Engineer: The target is a DUF2325 domain-containing protein from Bacillota: MSVVIIGGHERMERIYKDTGKKHGCKVKVFTKMQGNLMKRIGNPDYIVTFTDVVSHKLLDMTMKISRKKNIPNLRCHNSSLQALENALMEVKSNAKVNSLKKNQI

The starting design is an antibody Fv: VH: EVQLVESGGGLVQPGGSLRLSCAASGYTFSDYKMNWVRQAPGKGLEWVGMIKPKDDETRYNQKFKDRFTISVDKSKNTLYLQMNSLRAEDTAVYYCARNKDDDPQDHFAYWGQGTLVTVSS VL: DIQMTQSPSSLSASVGDRVTITCRASKTVDVLLAWYQQKPGKAPKLLIYSASNLQSGVPSRFSGSGSGTDFTLTISSLQPEDFATYYCQQGWSDPLTFGQGTKVEIK

Backbone model:
């Protein structure tokens, strides 16, 4: 499962990546607005957005990309390590539910 | 083997200036943030500031910003601390310290043995 | 500035004792907390980084825990070589700040 993390504290970036790896995710992290963000984000399975620590530019661009590419976006109001762990468990649970619904049809 | 060796400490009068050096070896100098940390006799540790050798970006404890300047000479793998307008309360052992790795975390895995600066009439 | 307050300021313990040192931040530092050991006349040595990760070469009797504002360094079985002063340090925001230190003396 590929996950893009948007926002959060820049000094936590390595920890965000390592936490995603611990949960079996391939993770990219963007704590600041960057050029060509559309390409850099790519087509992950999920976006996790920390809304408590994020620039307006980065948040707005992320929302546009998520809508345009139809990528699910879980919004987290807390960018702590515990909040990321909870978010990743929720992301994995949502992927399991979607798989079960697909099989019912 | 990462090695950091400070030099340039000594006795200086109040109002004077001194430049400290930290010779670094055993790693790619430009890849890691470098810090100055000081310790007054019998006291705790105080962060002075840091520099990213790759682009010379500096961050300072505001307490020192107008008197102390951090720089590097990448050709010599050497970190410098220029101290001006010295006061008695600047008396301390000055350590250079390297961050643990090249990520944005600011934890110091490697330290020199320190150089003593004494500011006294 | 984020103030780091250690407790106790000093302690005496016997070889084999379990020792606990606490560190409290004046505001959240999440897990961006390190612990250092400093012996007299020597530079500090990194013990724990990111609140709970053991630095390479550090004995497994050292451990760290906590997040947010409250952190603990534990020495599970105190050894004679653990006589030192211990400092916590936050890496969350500038200026980077240290606790005032905890001196551990062996009885």

How does it sit?

Analyst: Every structure and outcome here is computed, and nothing is measured. Numbering is sequential along each chain. The Fv sits against a target helix carrying R11, M12, R14 and I15. VH D101, D102 and D103 form salt bridges with target R14, while VH D106 and VL D94 pair with R11. VL D30, V31, L32 and W92 gather around target M12.

Engineer: What about P to K at VH position 104, with D to L at VL position 30?

Analyst: The predicted effect is strongly negative. The CDR-H3 proline rests against target R11, and the CDR-L1 aspartate hydrogen-bonds to the backbone of target L81. Lysine may repel arginine and leucine cannot make that bond, but the mutant has no reliable pose to check.

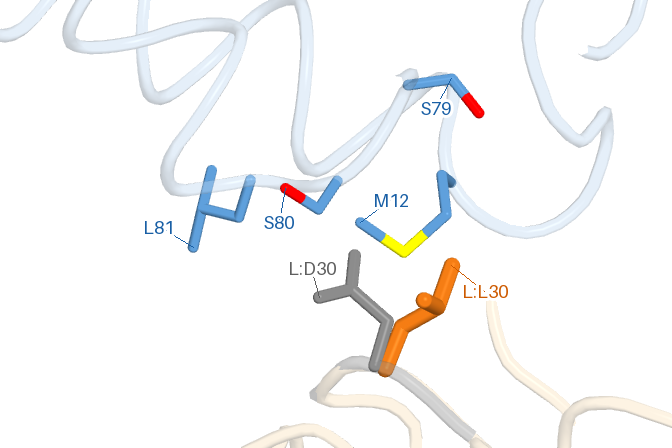
D to L at VL 30, overlaid on the earlier pose near target M12, S79, S80 and L81, with the old side chain gray, the new orange and the target blue. Throughout, dashed lines are the polar contacts of just the one model drawn; the description keeps to bonds found in a majority of the models.

Engineer: And L to M at VL position 32?

Analyst: Strongly negative in the prediction. Leucine lies against target R11 and M12, whereas the mutant cannot be placed with confidence. Flexible methionine may fit less well than branched leucine.

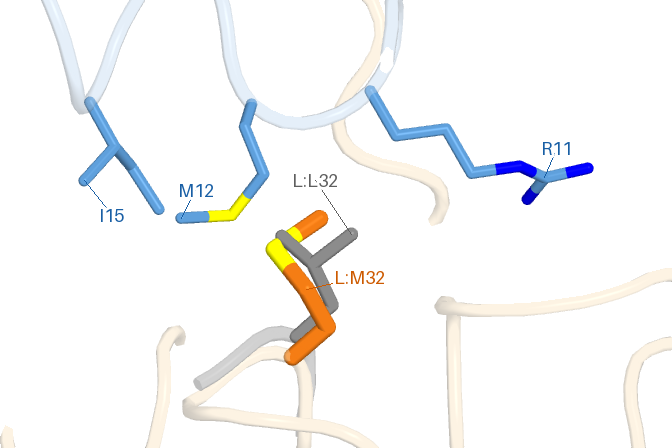
L to M at VL 32, beside target R11, M12 and I15.

Engineer: D to E at VH position 101, with S to P at VL position 93?

Analyst: The pair has a large negative predicted effect. The aspartate pairs with target R14, and the CDR-L3 serine grazes R11. Proline might distort that loop, though the mutant's placement is uncertain.

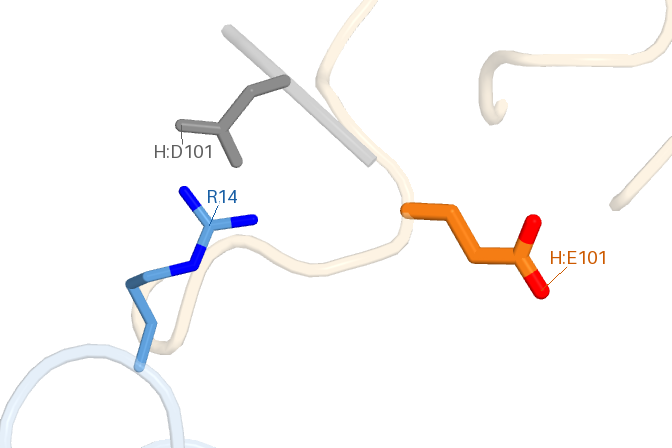
D to E at VH 101, overlaid on the earlier pose near target R14.

Engineer: D to Y at VH position 101, with S to Q at VL position 50?

Analyst: The prediction is again sharply negative. Tyrosine removes a charge facing target R14, and glutamine adds bulk where CDR-L2 brushes I15. No dependable pose emerges, and either change could be responsible.

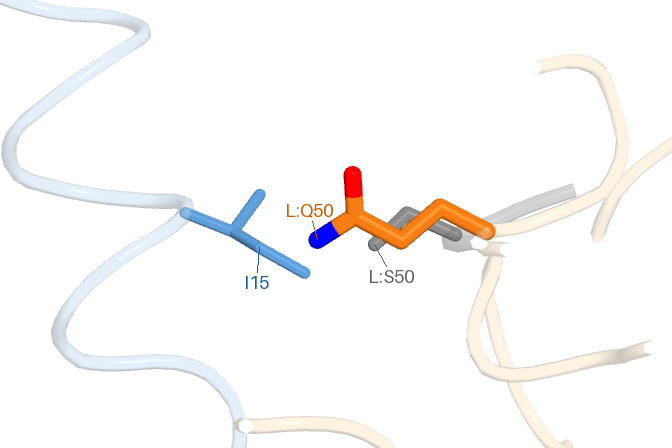
S to Q at VL 50, beside target I15.

Engineer: In VL, S to T at position 93 and D to G at position 94?

Analyst: The predicted effect is strongly negative, with no settled pose. Glycine cannot keep the salt bridge to target R11, and threonine adds a branch next door, so both may matter.

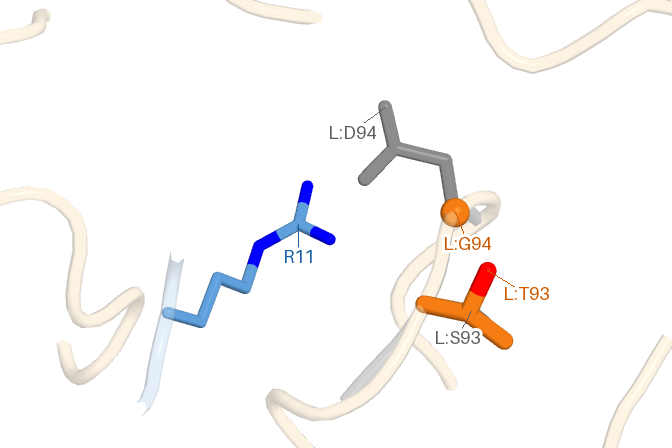
S to T at VL 93 and D to G at VL 94, near target R11.

Engineer: What does D to E at VH position 101 do alone?

Analyst: Its predicted effect is neutral, so the starting sequence remains the working design. Glutamate keeps the salt bridge to target R14. That points to VL P93, alone or in combination, as the trouble in the earlier pair.

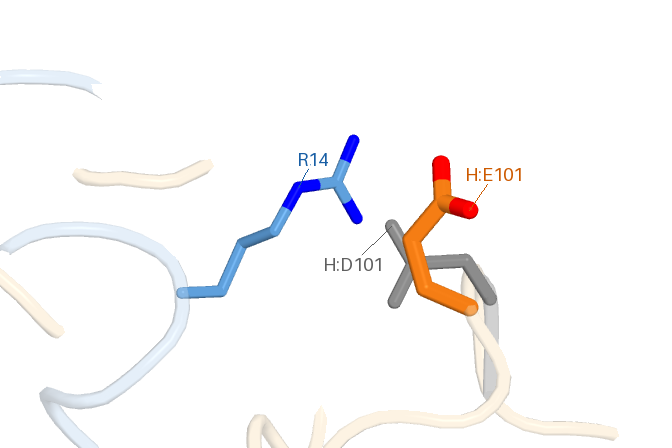
D to E at VH 101, beside target R14.

Engineer: In VH, D to G at position 103 and Q to A at position 105?

Analyst: The predicted effect is positive, and this mutant becomes the working design. Position 103 gives up its salt bridge and packing with target R14, and position 105 leaves I15, only grazing R11. VL W92 also loses its backbone hydrogen bond to target R11 and its contact with M12. These losses do not explain the gain.

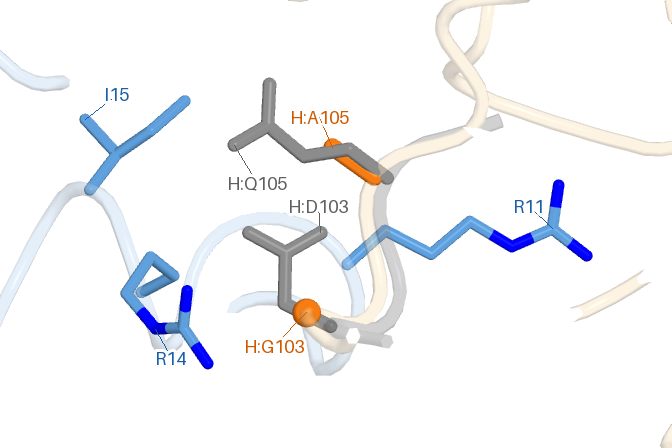
D to G at VH 103 and Q to A at VH 105, with target R11, R14 and I15.

Engineer: P to N at VH position 104?

Analyst: It comes out negative in the prediction. Asparagine keeps proline's packing against target E10 and R11 and adds hydrogen bonds to E13 and the E10 backbone. However, VH K33 now approaches the like-charged target R11, and VL D30 leaves M12. Those shifts, or lost loop rigidity, may outweigh the new bonds.

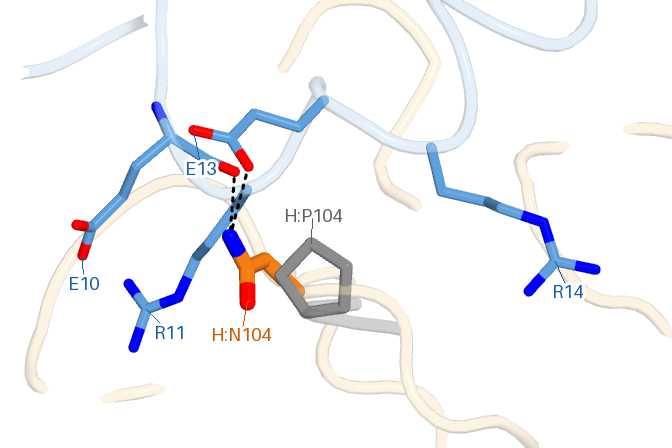
P to N at VH 104, with target E10, R11, E13 and R14.

Engineer: G to P at VL position 91?

Analyst: This has a positive predicted effect and joins the working design. Where glycine only skims target R11, proline's backbone hydrogen-bonds to it, and VL W92 regains target M12. Proline plausibly holds CDR-L3 in a suitable shape.

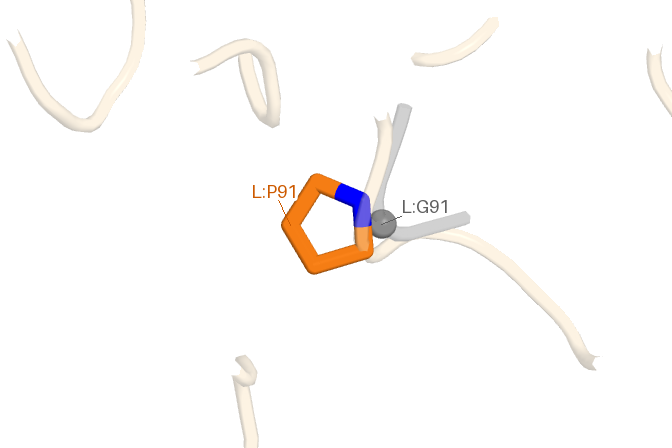
G to P at VL 91, with no target residue near enough to draw.

Engineer: In VH, D to Y at position 101 and D to N at position 102?

Analyst: The predicted effect is negative. Both salt bridges to target R14 disappear: tyrosine leans against the arginine instead, and asparagine makes no lasting contact. Packing seems a poor substitute for the paired charges.

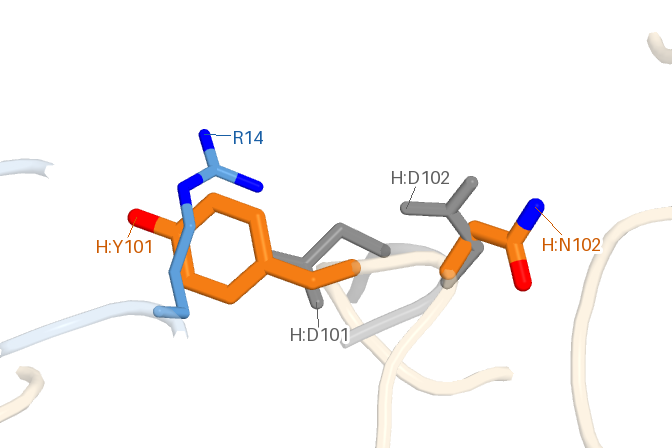
D to Y at VH 101 and D to N at VH 102, beside target R14.

Engineer: And P to N at VH position 104, now that VL P91 is present?

Analyst: Here the prediction is strongly negative. The hydrogen bonds to target E10 and E13 return, and VH R59 and D106 gain salt bridges. Yet VH K33 again nears target R11, and VL D30 again loses M12. Extra polar contacts need not make a better design.

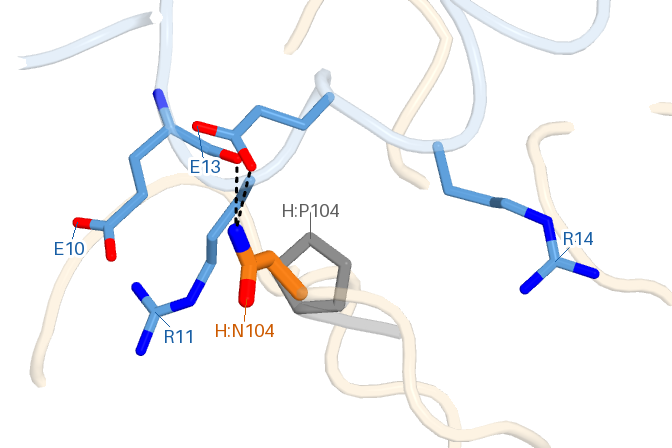
P to N at VH 104, among target E10, R11, E13 and R14.

Engineer: D to S at VH position 106?

Analyst: The prediction is essentially unchanged, and the working design keeps aspartate. By now it only brushes target R11, so little seems lost when serine makes no steady contact.

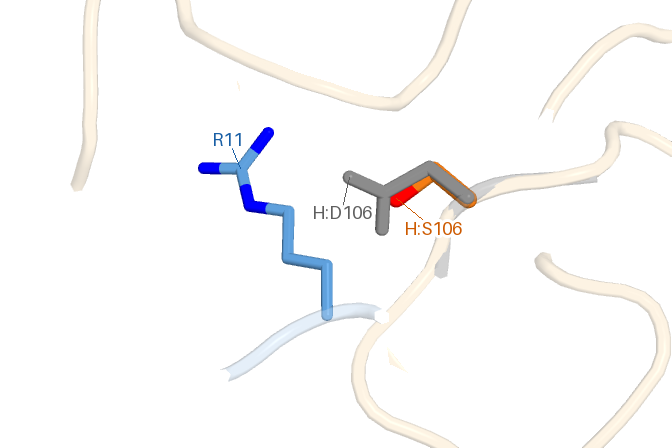
D to S at VH 106, near target R11.

Engineer: G to A at VH position 103, with S to N at VL position 50?

Analyst: Together they have a positive predicted effect, and both enter the working design. Two glancing contacts become packing, alanine against target R14 and asparagine against I15. Slightly larger side chains may fill gaps, though neither can be credited alone.

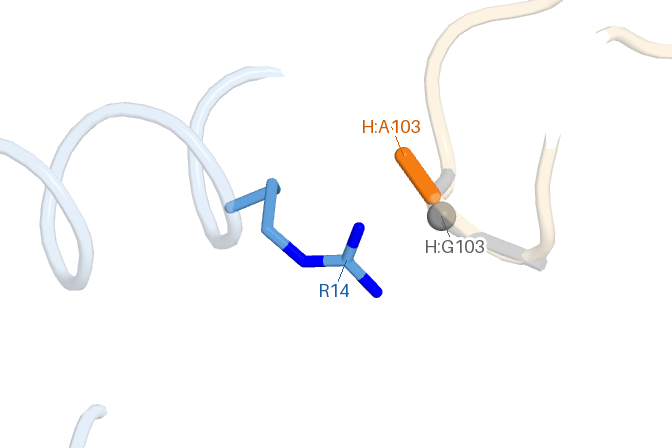
G to A at VH 103, beside target R14.

Engineer: S to L at VL position 93?

Analyst: A large negative effect is predicted. Serine hardly reaches target R11, yet the mutant has no trustworthy pose. Since the proline and threonine mutants also suffer, the loop may need a small, unbranched residue here.

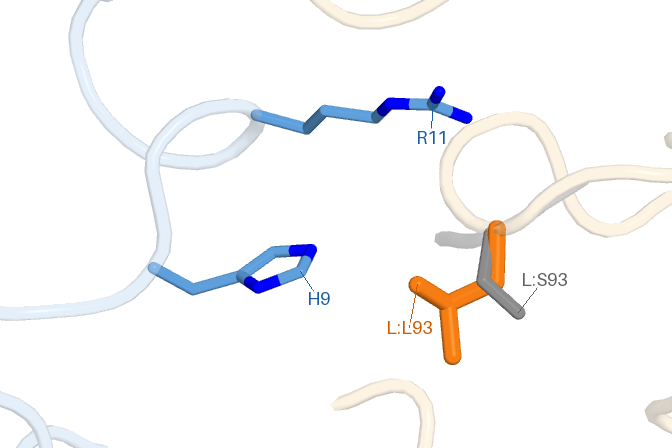
S to L at VL 93, overlaid on the earlier pose near target H9 and R11.

Engineer: L to T at VL position 96?

Analyst: The predicted effect is neutral, and the change is not kept. Leucine grazes target R11 and threonine holds no contact, suggesting a peripheral position.

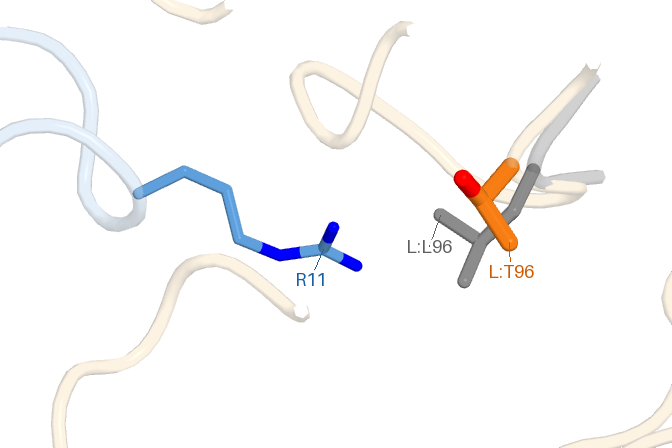
L to T at VL 96, near target R11.

Engineer: P to G at VH position 104?

Analyst: Sharply negative in the prediction. Packing against target R11 gives way to a faint touch on R14, while VH D102 loses its salt bridge to R14 and VH A103 its packing. As with asparagine, the loop may miss proline's rigidity.

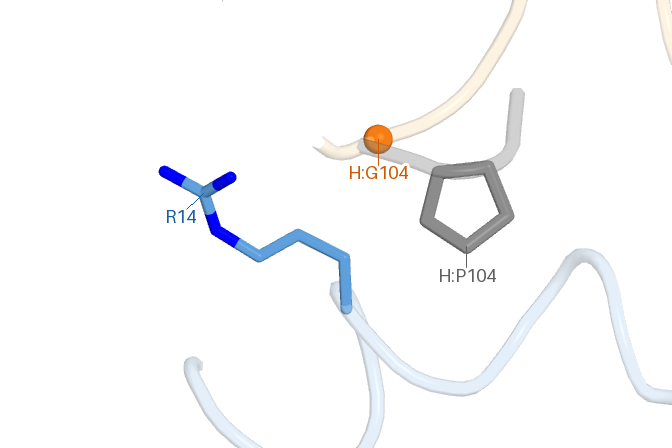
P to G at VH 104 near target R14, with the old binder overlaid on the new pose.

Engineer: D to N at VH position 102, with L to V at VL position 32?

Analyst: The predicted effect is strongly negative. Asparagine loses the salt bridge to target R14, and the shorter valine keeps M12 but no longer reaches R11 or I15. VL W92 also loses its backbone hydrogen bond to target H9. Gains elsewhere apparently do not compensate, and the two changes cannot be separated.

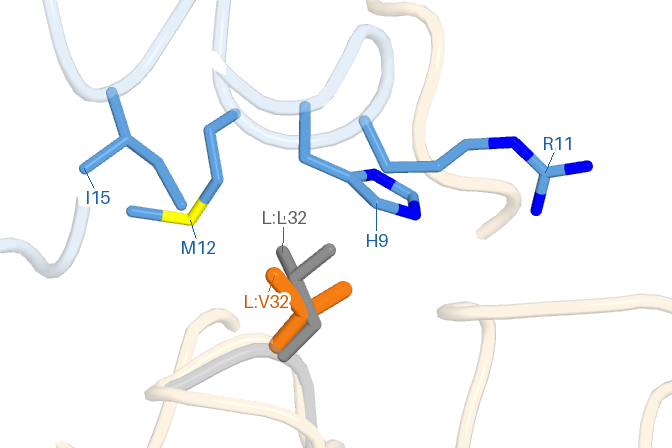
L to V at VL 32, with target H9, R11, M12 and I15.

Engineer: P to I at VH position 104, with W to F at VL position 92?

Analyst: That mutant's predicted effect is negative. Isoleucine keeps target R11 and adds E10, while phenylalanine stays against target H9 but loses the backbone hydrogen bond and M12. The smaller ring, a looser CDR-H3 or both could be responsible.

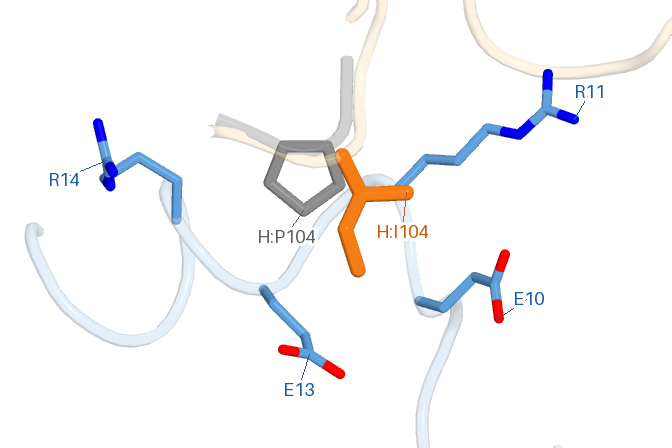
P to I at VH 104, with target E10, R11, E13 and R14.

Engineer: Which design is best overall?

Analyst: The working design carrying VH A103 and A105 with VL N50 and P91. It is predicted to be far better than the start, with a confidently modelled interface: VH: EVQLVESGGGLVQPGGSLRLSCAASGYTFSDYKMNWVRQAPGKGLEWVGMIKPKDDETRYNQKFKDRFTISVDKSKNTLYLQMNSLRAEDTAVYYCARNKDDAPADHFAYWGQGTLVTVSS VL: DIQMTQSPSSLSASVGDRVTITCRASKTVDVLLAWYQQKPGKAPKLLIYNASNLQSGVPSRFSGSGSGTDFTLTISSLQPEDFATYYCQQPWSDPLTFGQGTKVEIK

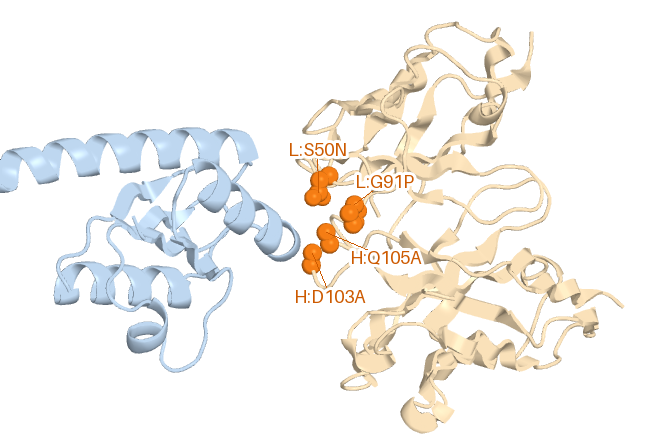
The final complex, with the target pale blue, the binder pale orange and side chains that differ from the start as orange spheres.

Engineer: So what does this target want from a binder?

Analyst: The predictions favor acidic side chains facing its arginines: VH 101 and 102 for R14, with glutamate tolerated at 101, and VL D94 for R11. Around target H9, M12 and I15, they favor the hydrophobic bulk of VL L32 and W92, flanked by VL N50, while VL D30 and V31 reach target L81. Several of these preferences rest on paired changes, and V31 is never varied.

Loop shape appears to matter too, with proline favored at VH 104 and VL 91, alanine at VH 103 and 105, and serine at VL 93. VH 106 and VL 96 each tolerate a small polar replacement. The predictions argue against neutralizing the acids at VH 101 and 102, reshaping VL L32, enlarging VL S93, or trading VH P104 for extra hydrogen bonds.